Target, an N-acetylmuramoyl-L-alanine amidase from Veillonellaceae: MNRREFLRRSVFSALAVAVTGIPLSVQGEGKSAKLTVKETHFKFSEPLVRRSRTDAIVIHHVGGTDQEIPASKIHEWHLANKWAGIGYHYVIHKDGTVERGRPMNSVGAHCYDHNHNTVGICFVGDYERAVPTGAALSSGVLLMAYICKTYGIKPGPETILGHKDLNDTLCPGKNMYAKLGAFRKTVARYC

Starting binder: EEEELRKFLEENPKDAAYFHYFLYGFGPEPPKVFPFEPETLEDLRYFVEKFKEFRKENPEFKSFR

This is the structural model for those sequences.
């Protein structure tokens, strides 16, 4: 990596600061946008494993309810099922708010056999029945663009996937799954 | 109506838990028990309706053993 590439990556890299609410910036193709991630401080019932490789993003929904729920509720549900806690790295709400789930440098618990190399993004709602909001989709695009730039991921059908592409499930719901093509295309404009 | 729907789920607990994962993708793997109760009666009706449809369309489907 030459000096110019290093400086450019450093400028465009998200600053992971312990302070809650610091905005992430995404730039590319003459576009500049900011995304605020609400940091959380969940206690996990088991030590988390460091994720040393990031190849893809997996899209989920909550399912079962189309009501708004906080990331802490998902954390409680995962604990109740004897998992370490929330398995998704990010939770995106209907108003576009993004919460931290599991720490970004950790192996997730969201996709059987694929947690070691993926980031899990969970959209609040039941997208087998409901349609995602514009605000949630916009935040999703920015978040995925940030992740793709951070890890050198080229957006495409092999790198931005639905849960159903990898496991035997209908997650992220038919109405969210139908949006994946547009996600990949739009995210590419930021990369 | 709610009592009847919940009784149906209670009579088919392993199948209901597996179908919950199939329908919604809850967690890293199919849960061994039904992972959470539906938030509303509408959610419960929808789940049971889809569960019955799935079983009808997939008569060879077997629950976890």
């Amino acid at each position: 990596m030459n000096r110019r590439e290093f400086l450019r990556r450093s400028v465009f890299s998200a600053l992971a600061v312990a302070v809650t609410g610091i905005p992430l910036s995404v730039q590319g193709e003459g576009k500049s946008a900011k995304l605020t991630v609400k940091e959380t401080h969940f206690k996990f019932s088991e030590p988390l494993v460091r994720r040393s490789r990031t190849d893809a993003i997996v899209i989920h929904h909550v399912g079962g309810t189309d009501q708004e729920i906080p990331a802490s509720k998902i954390h409680e549900w995962h604990l109740a099922n004897k998992w370490a806690g929330i398995g998704y790295h990010y939770v995106i709400h209907k108003d576009g708010t993004v919460e931290r789930g599991r720490p970004m440098n950790s192996v997730g618990a969201h996709c059987y056999d694929h947690n070691h190399n993926t980031v899990g993004i969970c959209f609040v709602g039941d997208y087998e029945r409901a349609v995602p909001t514009g605000a949630a989709l916009s935040s999703g695009v920015l978040l995925m663009a940030y992740i793709c730039k951070t890890y050198g991921i080229k957006p495409g059908p092999e790198t931005i996937l639905g849960h159903k592409d990898l496991n035997d499930t209908l997650c992220p719901g038919k109405n969210m799954y139908a949006k994946l093509g547009a996600f990949r295309k739009t995210v590419a404009r930021y990369c | 109506e709610e009592e009847e729907l919940r009784k149906f789920l209670e009579e088919n607990p392993k199948d209901a838990a597996y179908f919950h994962y199939f329908l919604y993708g809850f967690g890293p793997e199919p849960p061994k028990v039904f992972p959470f109760e539906p938030e509303t009666l509408e959610d419960l009706r929808y789940f049971v309706e889809k569960f019955k449809e799935f079983r009808k369309e997939n008569p060879e489907f077997k629950s976890f053993r």

All structures and binding outcomes below were computed, not measured.

## Mutant 1

Summary for F22M+G25A+F36L+E42H: a large predicted setback. No reliable pose emerged, so the mutations could not be judged separately. In the starting binder, Phe22 had packed against target Asp168, Thr169 and Leu170, the Gly25 backbone had hydrogen-bonded to target Thr169, and Phe36 had rested on target Trp77.

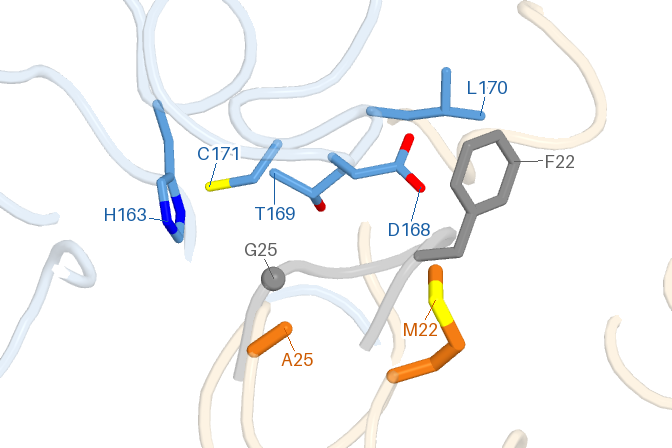
F22M+G25A laid onto the earlier pose near target Asp168, Thr169 and Leu170, with old side chains gray, new ones orange and target residues blue. In every panel, a dashed line is a polar contact in that particular model; the description keeps to bonds found in a majority of the models.

## Mutant 2

With P28S, the binder was predicted to bind better. Loop residue Pro28 had packed on target Trp83 and Ala109 and paired backbones with Tyr112. Serine kept that pairing and added hydrogen bonds to target Asn115 and the Ala109 and Tyr112 backbones. Its hydroxyl and backbone NH, both absent from proline, probably suited this polar site. This became the template.

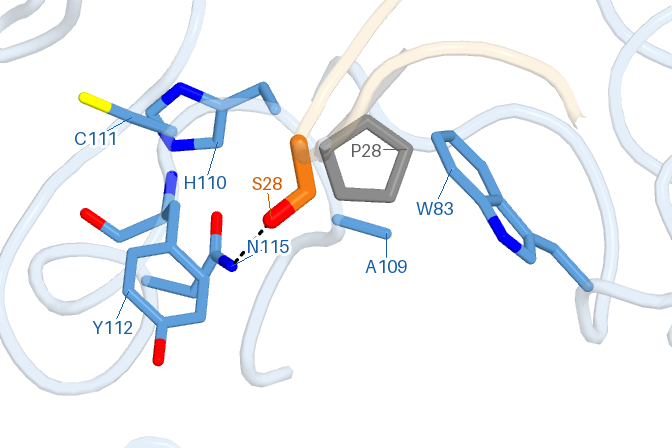
P28S with target Trp83, Ala109, Tyr112 and Asn115.

## Mutant 3

Once S28V was introduced, the modelled interaction weakened. Valine packed on target Trp83 and Ala109 but lost all of serine's hydrogen bonds, suggesting that hydrophobic packing was a poor substitute for them. Ser28 stayed.

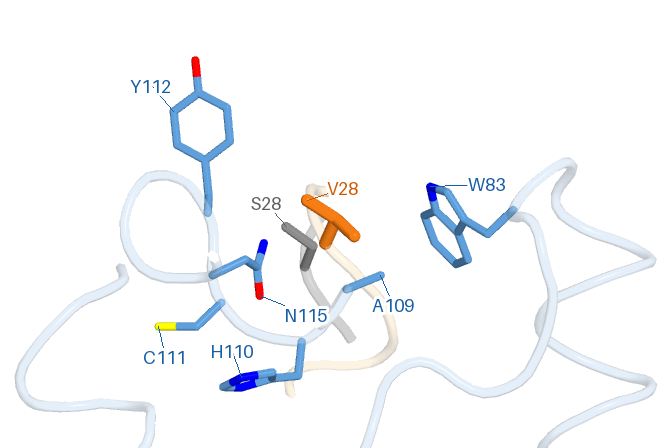
S28V with target Trp83, Ala109, Tyr112 and Asn115.

## Mutant 4

Y21L+P31Y came next, and the predicted call was greatly reduced binding. The complex could not be placed with confidence. Binder Tyr21, in the first helix, had packed on target His163 and Thr169, while Pro31 only grazed target Asn81. Losing the aromatic ring was a plausible cause, but was not tested alone.

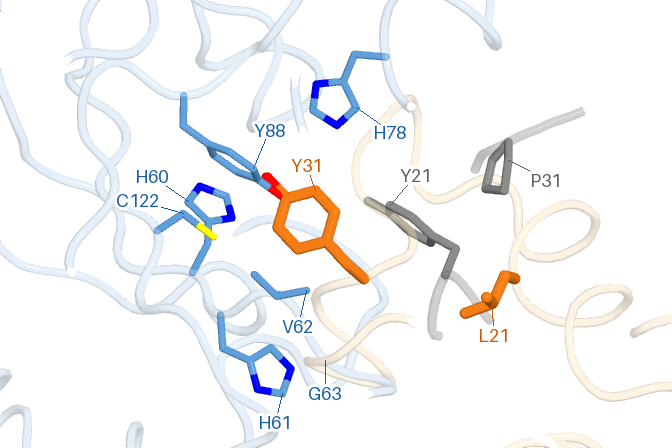
Y21L+P31Y laid onto the earlier pose near target His60, His61, His78 and Tyr88.

## Mutant 5

In the modelled complex, G27K bound less favorably than the template. Binder Gly27 had lain lightly against a cluster including target His78, Trp83 and Tyr88. Lysine packed there but brought its positive charge near target Arg102, and neighboring binder Ser28 lost hydrogen bonds to target Ala109 and Tyr112. Crowding and repulsion may both have contributed.

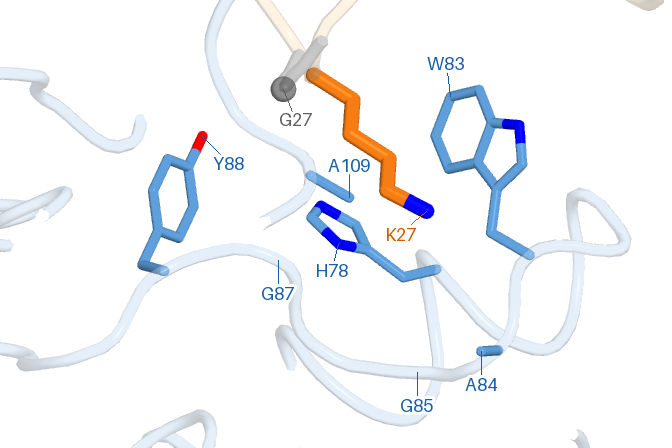
G27K with target His78, Trp83, Tyr88 and Ala109.

## Mutant 6

For predicted binding, F22Y was neutral. Like phenylalanine, tyrosine packed on target Asp168 and Leu170 and made backbone hydrogen bonds to Thr169 and Leu170. The added hydroxyl found no partner, and the template kept Phe22.

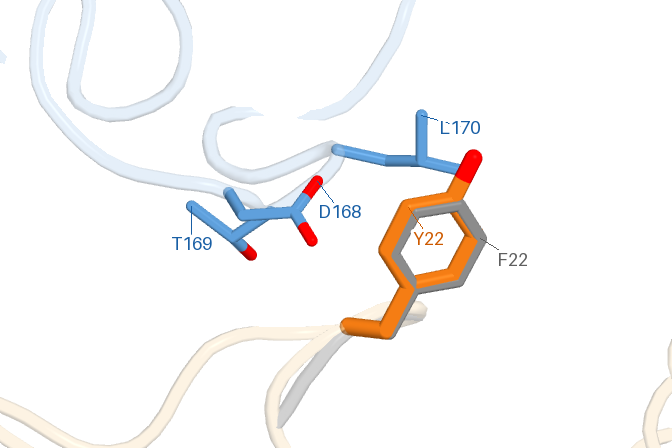
F22Y with target Asp168, Thr169 and Leu170.

## Mutant 7

Summary for H20Y+F22K+P38A: a predicted improvement. Binder Lys22 traded aromatic packing for a salt bridge to target Asp168 and kept its backbone pairing with Leu170. Binder Tyr20, unlike the histidine, engaged the target, hydrogen-bonding to the Gly63 backbone and packing on Gly64. Ala38 only brushed target Thr65 and Gln67. Either new polar contact could have helped, and all three mutations entered the template.

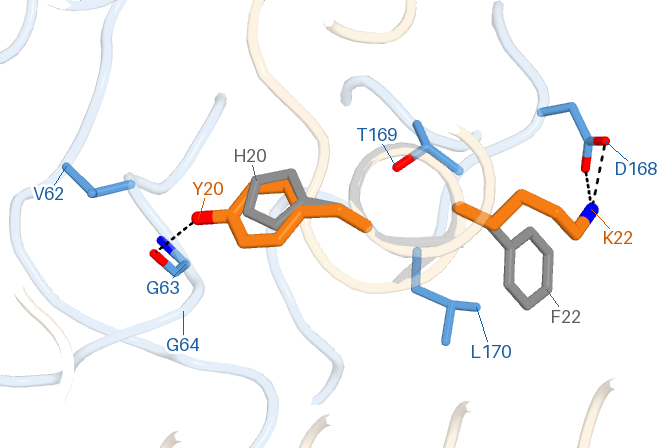
H20Y+F22K with target Gly63, Gly64, Asp168 and Leu170.

## Mutant 8

With K22R+V33S, the binder was expected to bind about equally well. Arginine preserved the salt bridge to target Asp168, so either cation seemed to serve. Binder Ser33 lost valine's backbone hydrogen bond to target Asn81. The template was unchanged.

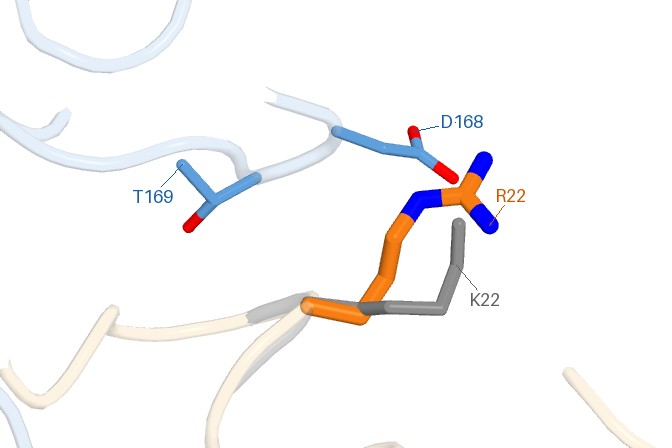
K22R with target Asp168 and Thr169.

## Mutant 9

Once P13K+F34L+E39M+E53K was introduced, the modelled interaction strengthened. Only binder position 39 touched the target, where methionine packed on Gly64, which glutamate had merely skimmed. Binder Pro35 and Ala38 settled onto target Trp77, although Glu37 lost its salt bridge to target Lys73. These contacts did not single out a cause. All four mutations were carried forward.

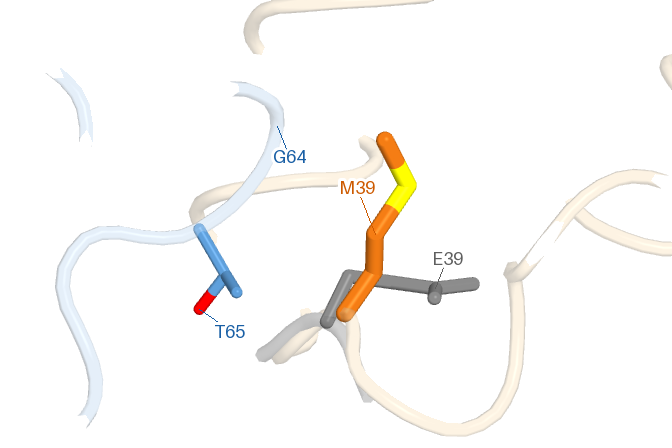
E39M with target Gly64 and Thr65.

## Mutant 10

For Y18P+Y24F, the predicted call was enhanced binding. Binder Phe24 kept the packing on target Gly63 and Gly64 and the backbone hydrogen bond to His61, but lost tyrosine's bond to Asp126. Pro18 made no lasting contact. Binder Ser28 and Glu29 gained packing on target Trp83, and Pro30 a backbone hydrogen bond to target Asn81, so the loop may have seated better. This mutant became the template.

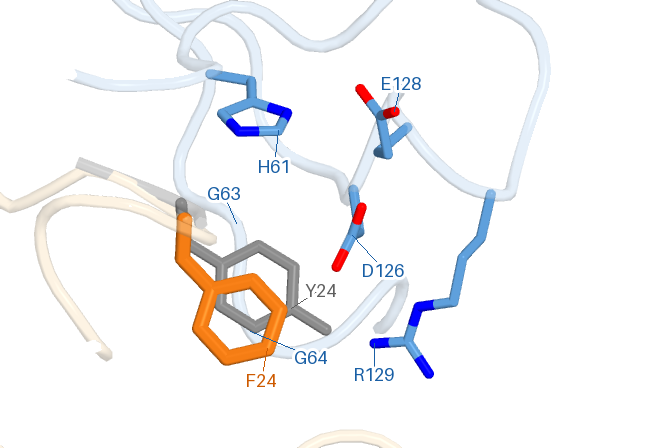
Y24F with target His61, Gly63, Gly64 and Asp126.

## Mutant 11

In the modelled complex, Y21H+F26I bound far less favorably than the template. Binder His21 lost tyrosine's hydrogen bonds to target His163 and Asn167, along with its packing. Binder Phe26 had nestled among target Trp77, His78, Asn81 and Trp83, whereas isoleucine hardly reached that patch. Both sites appeared to need a large ring, though their shares of the loss were unresolved.

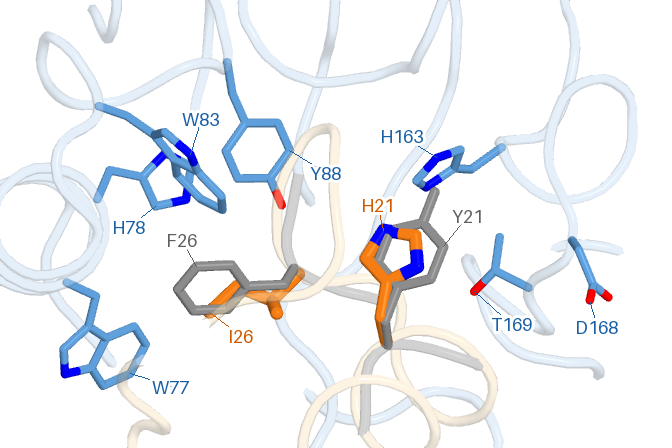
Y21H+F26I with target Trp77, His78, Trp83 and His163.

## Mutant 12

For predicted binding, K22L+F24H+A38F was detrimental. Binder Leu22 gave up the salt bridge to target Asp168. His24 added a hydrogen bond to the target Gly64 backbone, and Phe38 gained packing on target Lys73 but lost its backbone bond to Thr65. The missing charge pair may have mattered, as may the bonds that binder Phe26 and Pro30 lost to target His78 and Asn81.

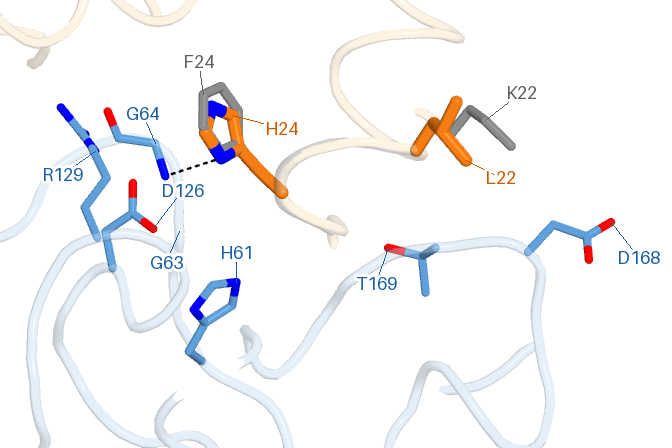
K22L+F24H with target Gly63, Gly64 and Asp168.

## Mutant 13

Summary for Y20A+E29M+V33W: a large predicted setback. Binder Met29 reached target Tyr112 as well as Trp83, and Trp33 packed on target Trp77 and Ala80. Ala20 lost what had become only a faint contact with target Gly63 and Gly64. Binder Ser28, Pro30 and Lys32 shed contacts with target Trp83 or Asn81, but this scarcely explained the size of the drop.

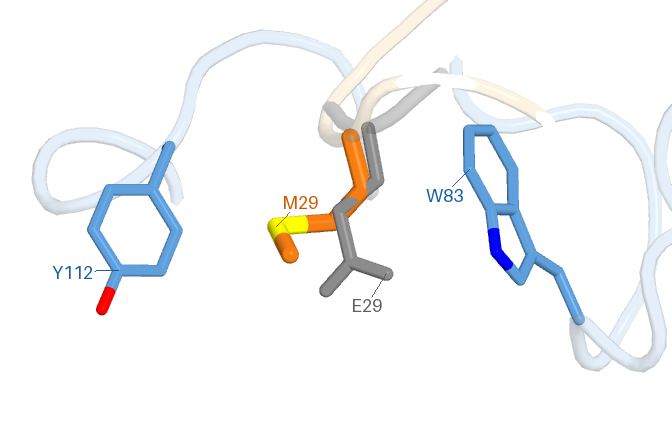
E29M with target Trp83 and Tyr112.

## Mutant 14

With F26I+S28K+T40Q, the binder was predicted to bind much worse. Binder Ile26 retained only the packing on target Trp77. Lys28 made backbone pairings but lacked serine's bond to target Asn115, while Gln40 added a hydrogen bond to target Gln67. F26I had now appeared in two large losses, which cast suspicion on it without isolating it.

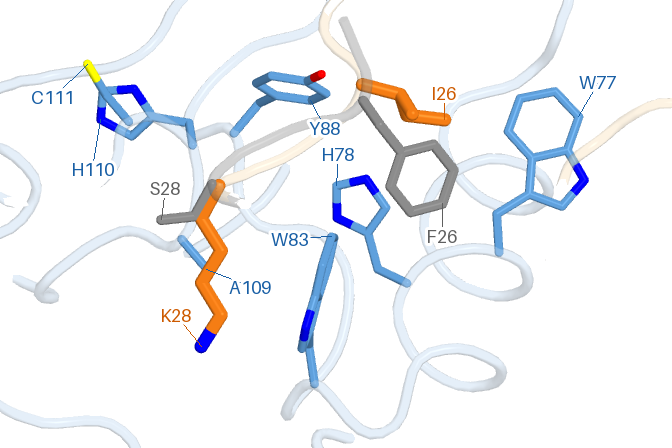
F26I+S28K with target Trp77, Trp83, Ala109 and His110.

## Mutant 15

Once G25M+F26N+S28Y+D43L was introduced, the modelled interaction weakened sharply. No dependable pose remained. The mutations replaced the loop's glycine, aromatic anchor and hydrogen-bonding serine together. They also removed binder Asp43, in the second helix, which had bonded to target Thr65 and formed a salt bridge with Arg129.

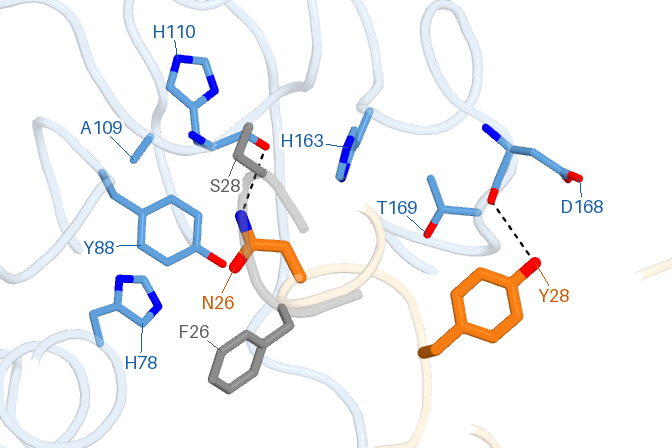
F26N+S28Y with target His78, Tyr88, Ala109 and His110.

## Mutant 16

For E37W, the predicted call was reduced binding. Tryptophan exchanged glutamate's hydrogen bond to target Trp77 for packing on Ile69, Lys73 and Trp77. Meanwhile, binder Phe26, Glu29 and Pro30 lost contacts with target His78, Trp83 and Asn81, respectively. The bulky ring may have shifted the loop, so Glu37 stayed.

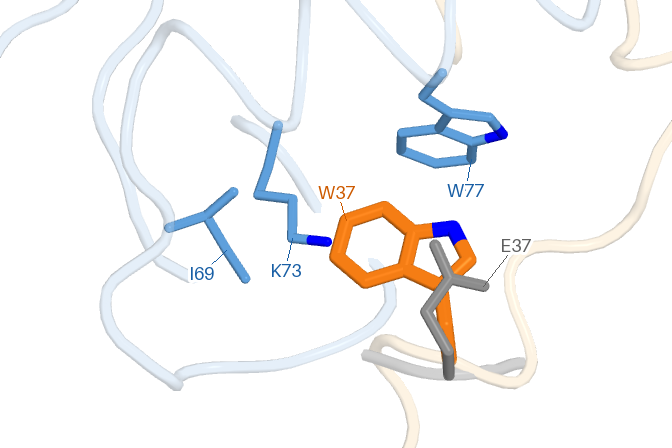
E37W with target Ile69, Lys73 and Trp77.

## Mutant 17

In the modelled complex, K22L+F24H+P30Y+D43N bound far less favorably than the template. Binder Leu22 and Asn43 lost the salt bridges to target Asp168 and Arg129, although Asn43 still hydrogen-bonded to the arginine. His24 again bonded to target Gly64, and Tyr30 lost proline's backbone bond to target Asn81. The drop exceeded that of mutant 12, which shared K22L+F24H, hinting at an added cost from P30Y or D43N.

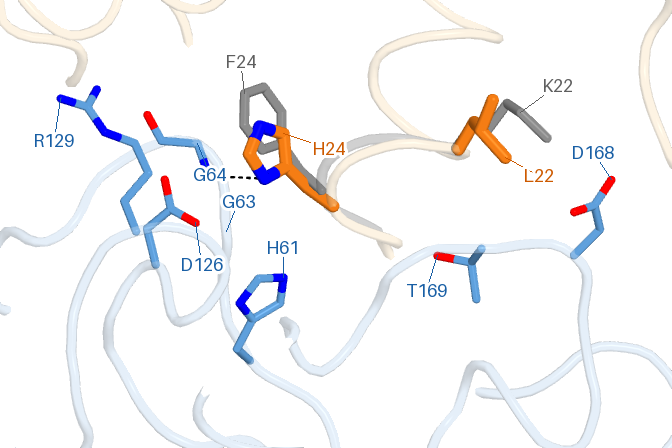
K22L+F24H with target Gly63, Gly64 and Asp168.

## Mutant 18

For predicted binding, F24Y+G27W+K32S was strongly detrimental. Binder Tyr24 added packing on target Asp126, and Ser32 lost lysine's contacts with target Asn81. Trp27 packed on target Trp83 but lost glycine's backbone bond to Tyr88, while its neighbors Phe26 and Ser28 lost contacts too. As with G27K, a large side chain probably crowded the loop.

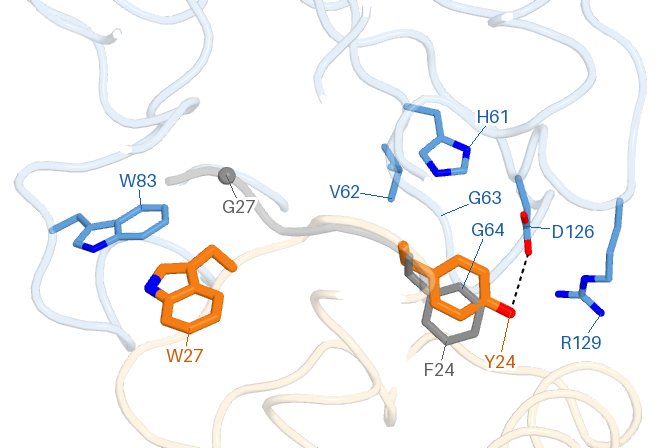
F24Y+G27W with target His61, Gly63, Trp83 and Asp126.

## Final design

Mutant 10 was the best overall, carrying P13K+Y18P+H20Y+F22K+Y24F+P28S+F34L+P38A+E39M+E53K. It had a confidently modelled interface and was predicted to bind far better than the starting binder.

Final sequence: EEEELRKFLEENKKDAAPFYYKLFGFGSEPPKVLPFEAMTLEDLRYFVEKFKKFRKENPEFKSFR

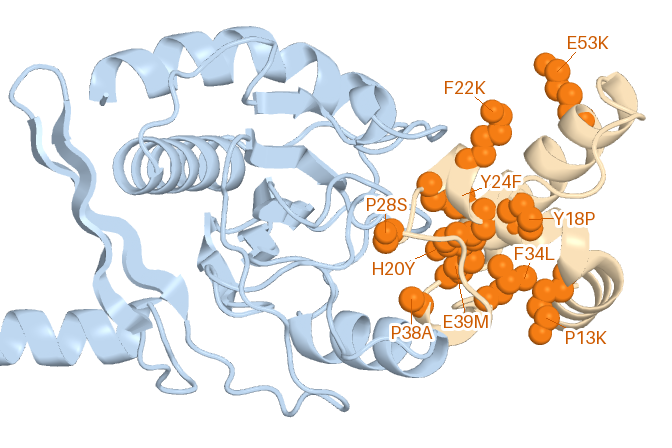
The whole final complex, with the target pale blue, the binder pale orange and side chains that differ from the start as orange spheres.

## What the target wanted

The predictions favored an interface centered on the end of the binder's first helix and the following loop. The helix offered Tyr21 to target His163 and Asn167, lysine or arginine at 22 to target Asp168, and Phe24 to target Gly63 and Gly64. In the loop, they favored glycine at 25 and 27, the Phe26 ring against target Trp77, His78 and Trp83, and a small hydrogen-bonding serine at 28 beside target Ala109, Tyr112 and Asn115. Binder Glu37 on target Trp77 and Asp43 on target Arg129 added polar support.

The predictions disfavored bulk at 27, valine at 28 and tryptophan at 37. Shrinking the aromatics at 21 and 26 or removing the charges at 22 and 43 also fared poorly, though only ever in combination with other mutations. Extra hydrophobic packing repeatedly failed to pay when the loop lost hydrogen bonds in exchange.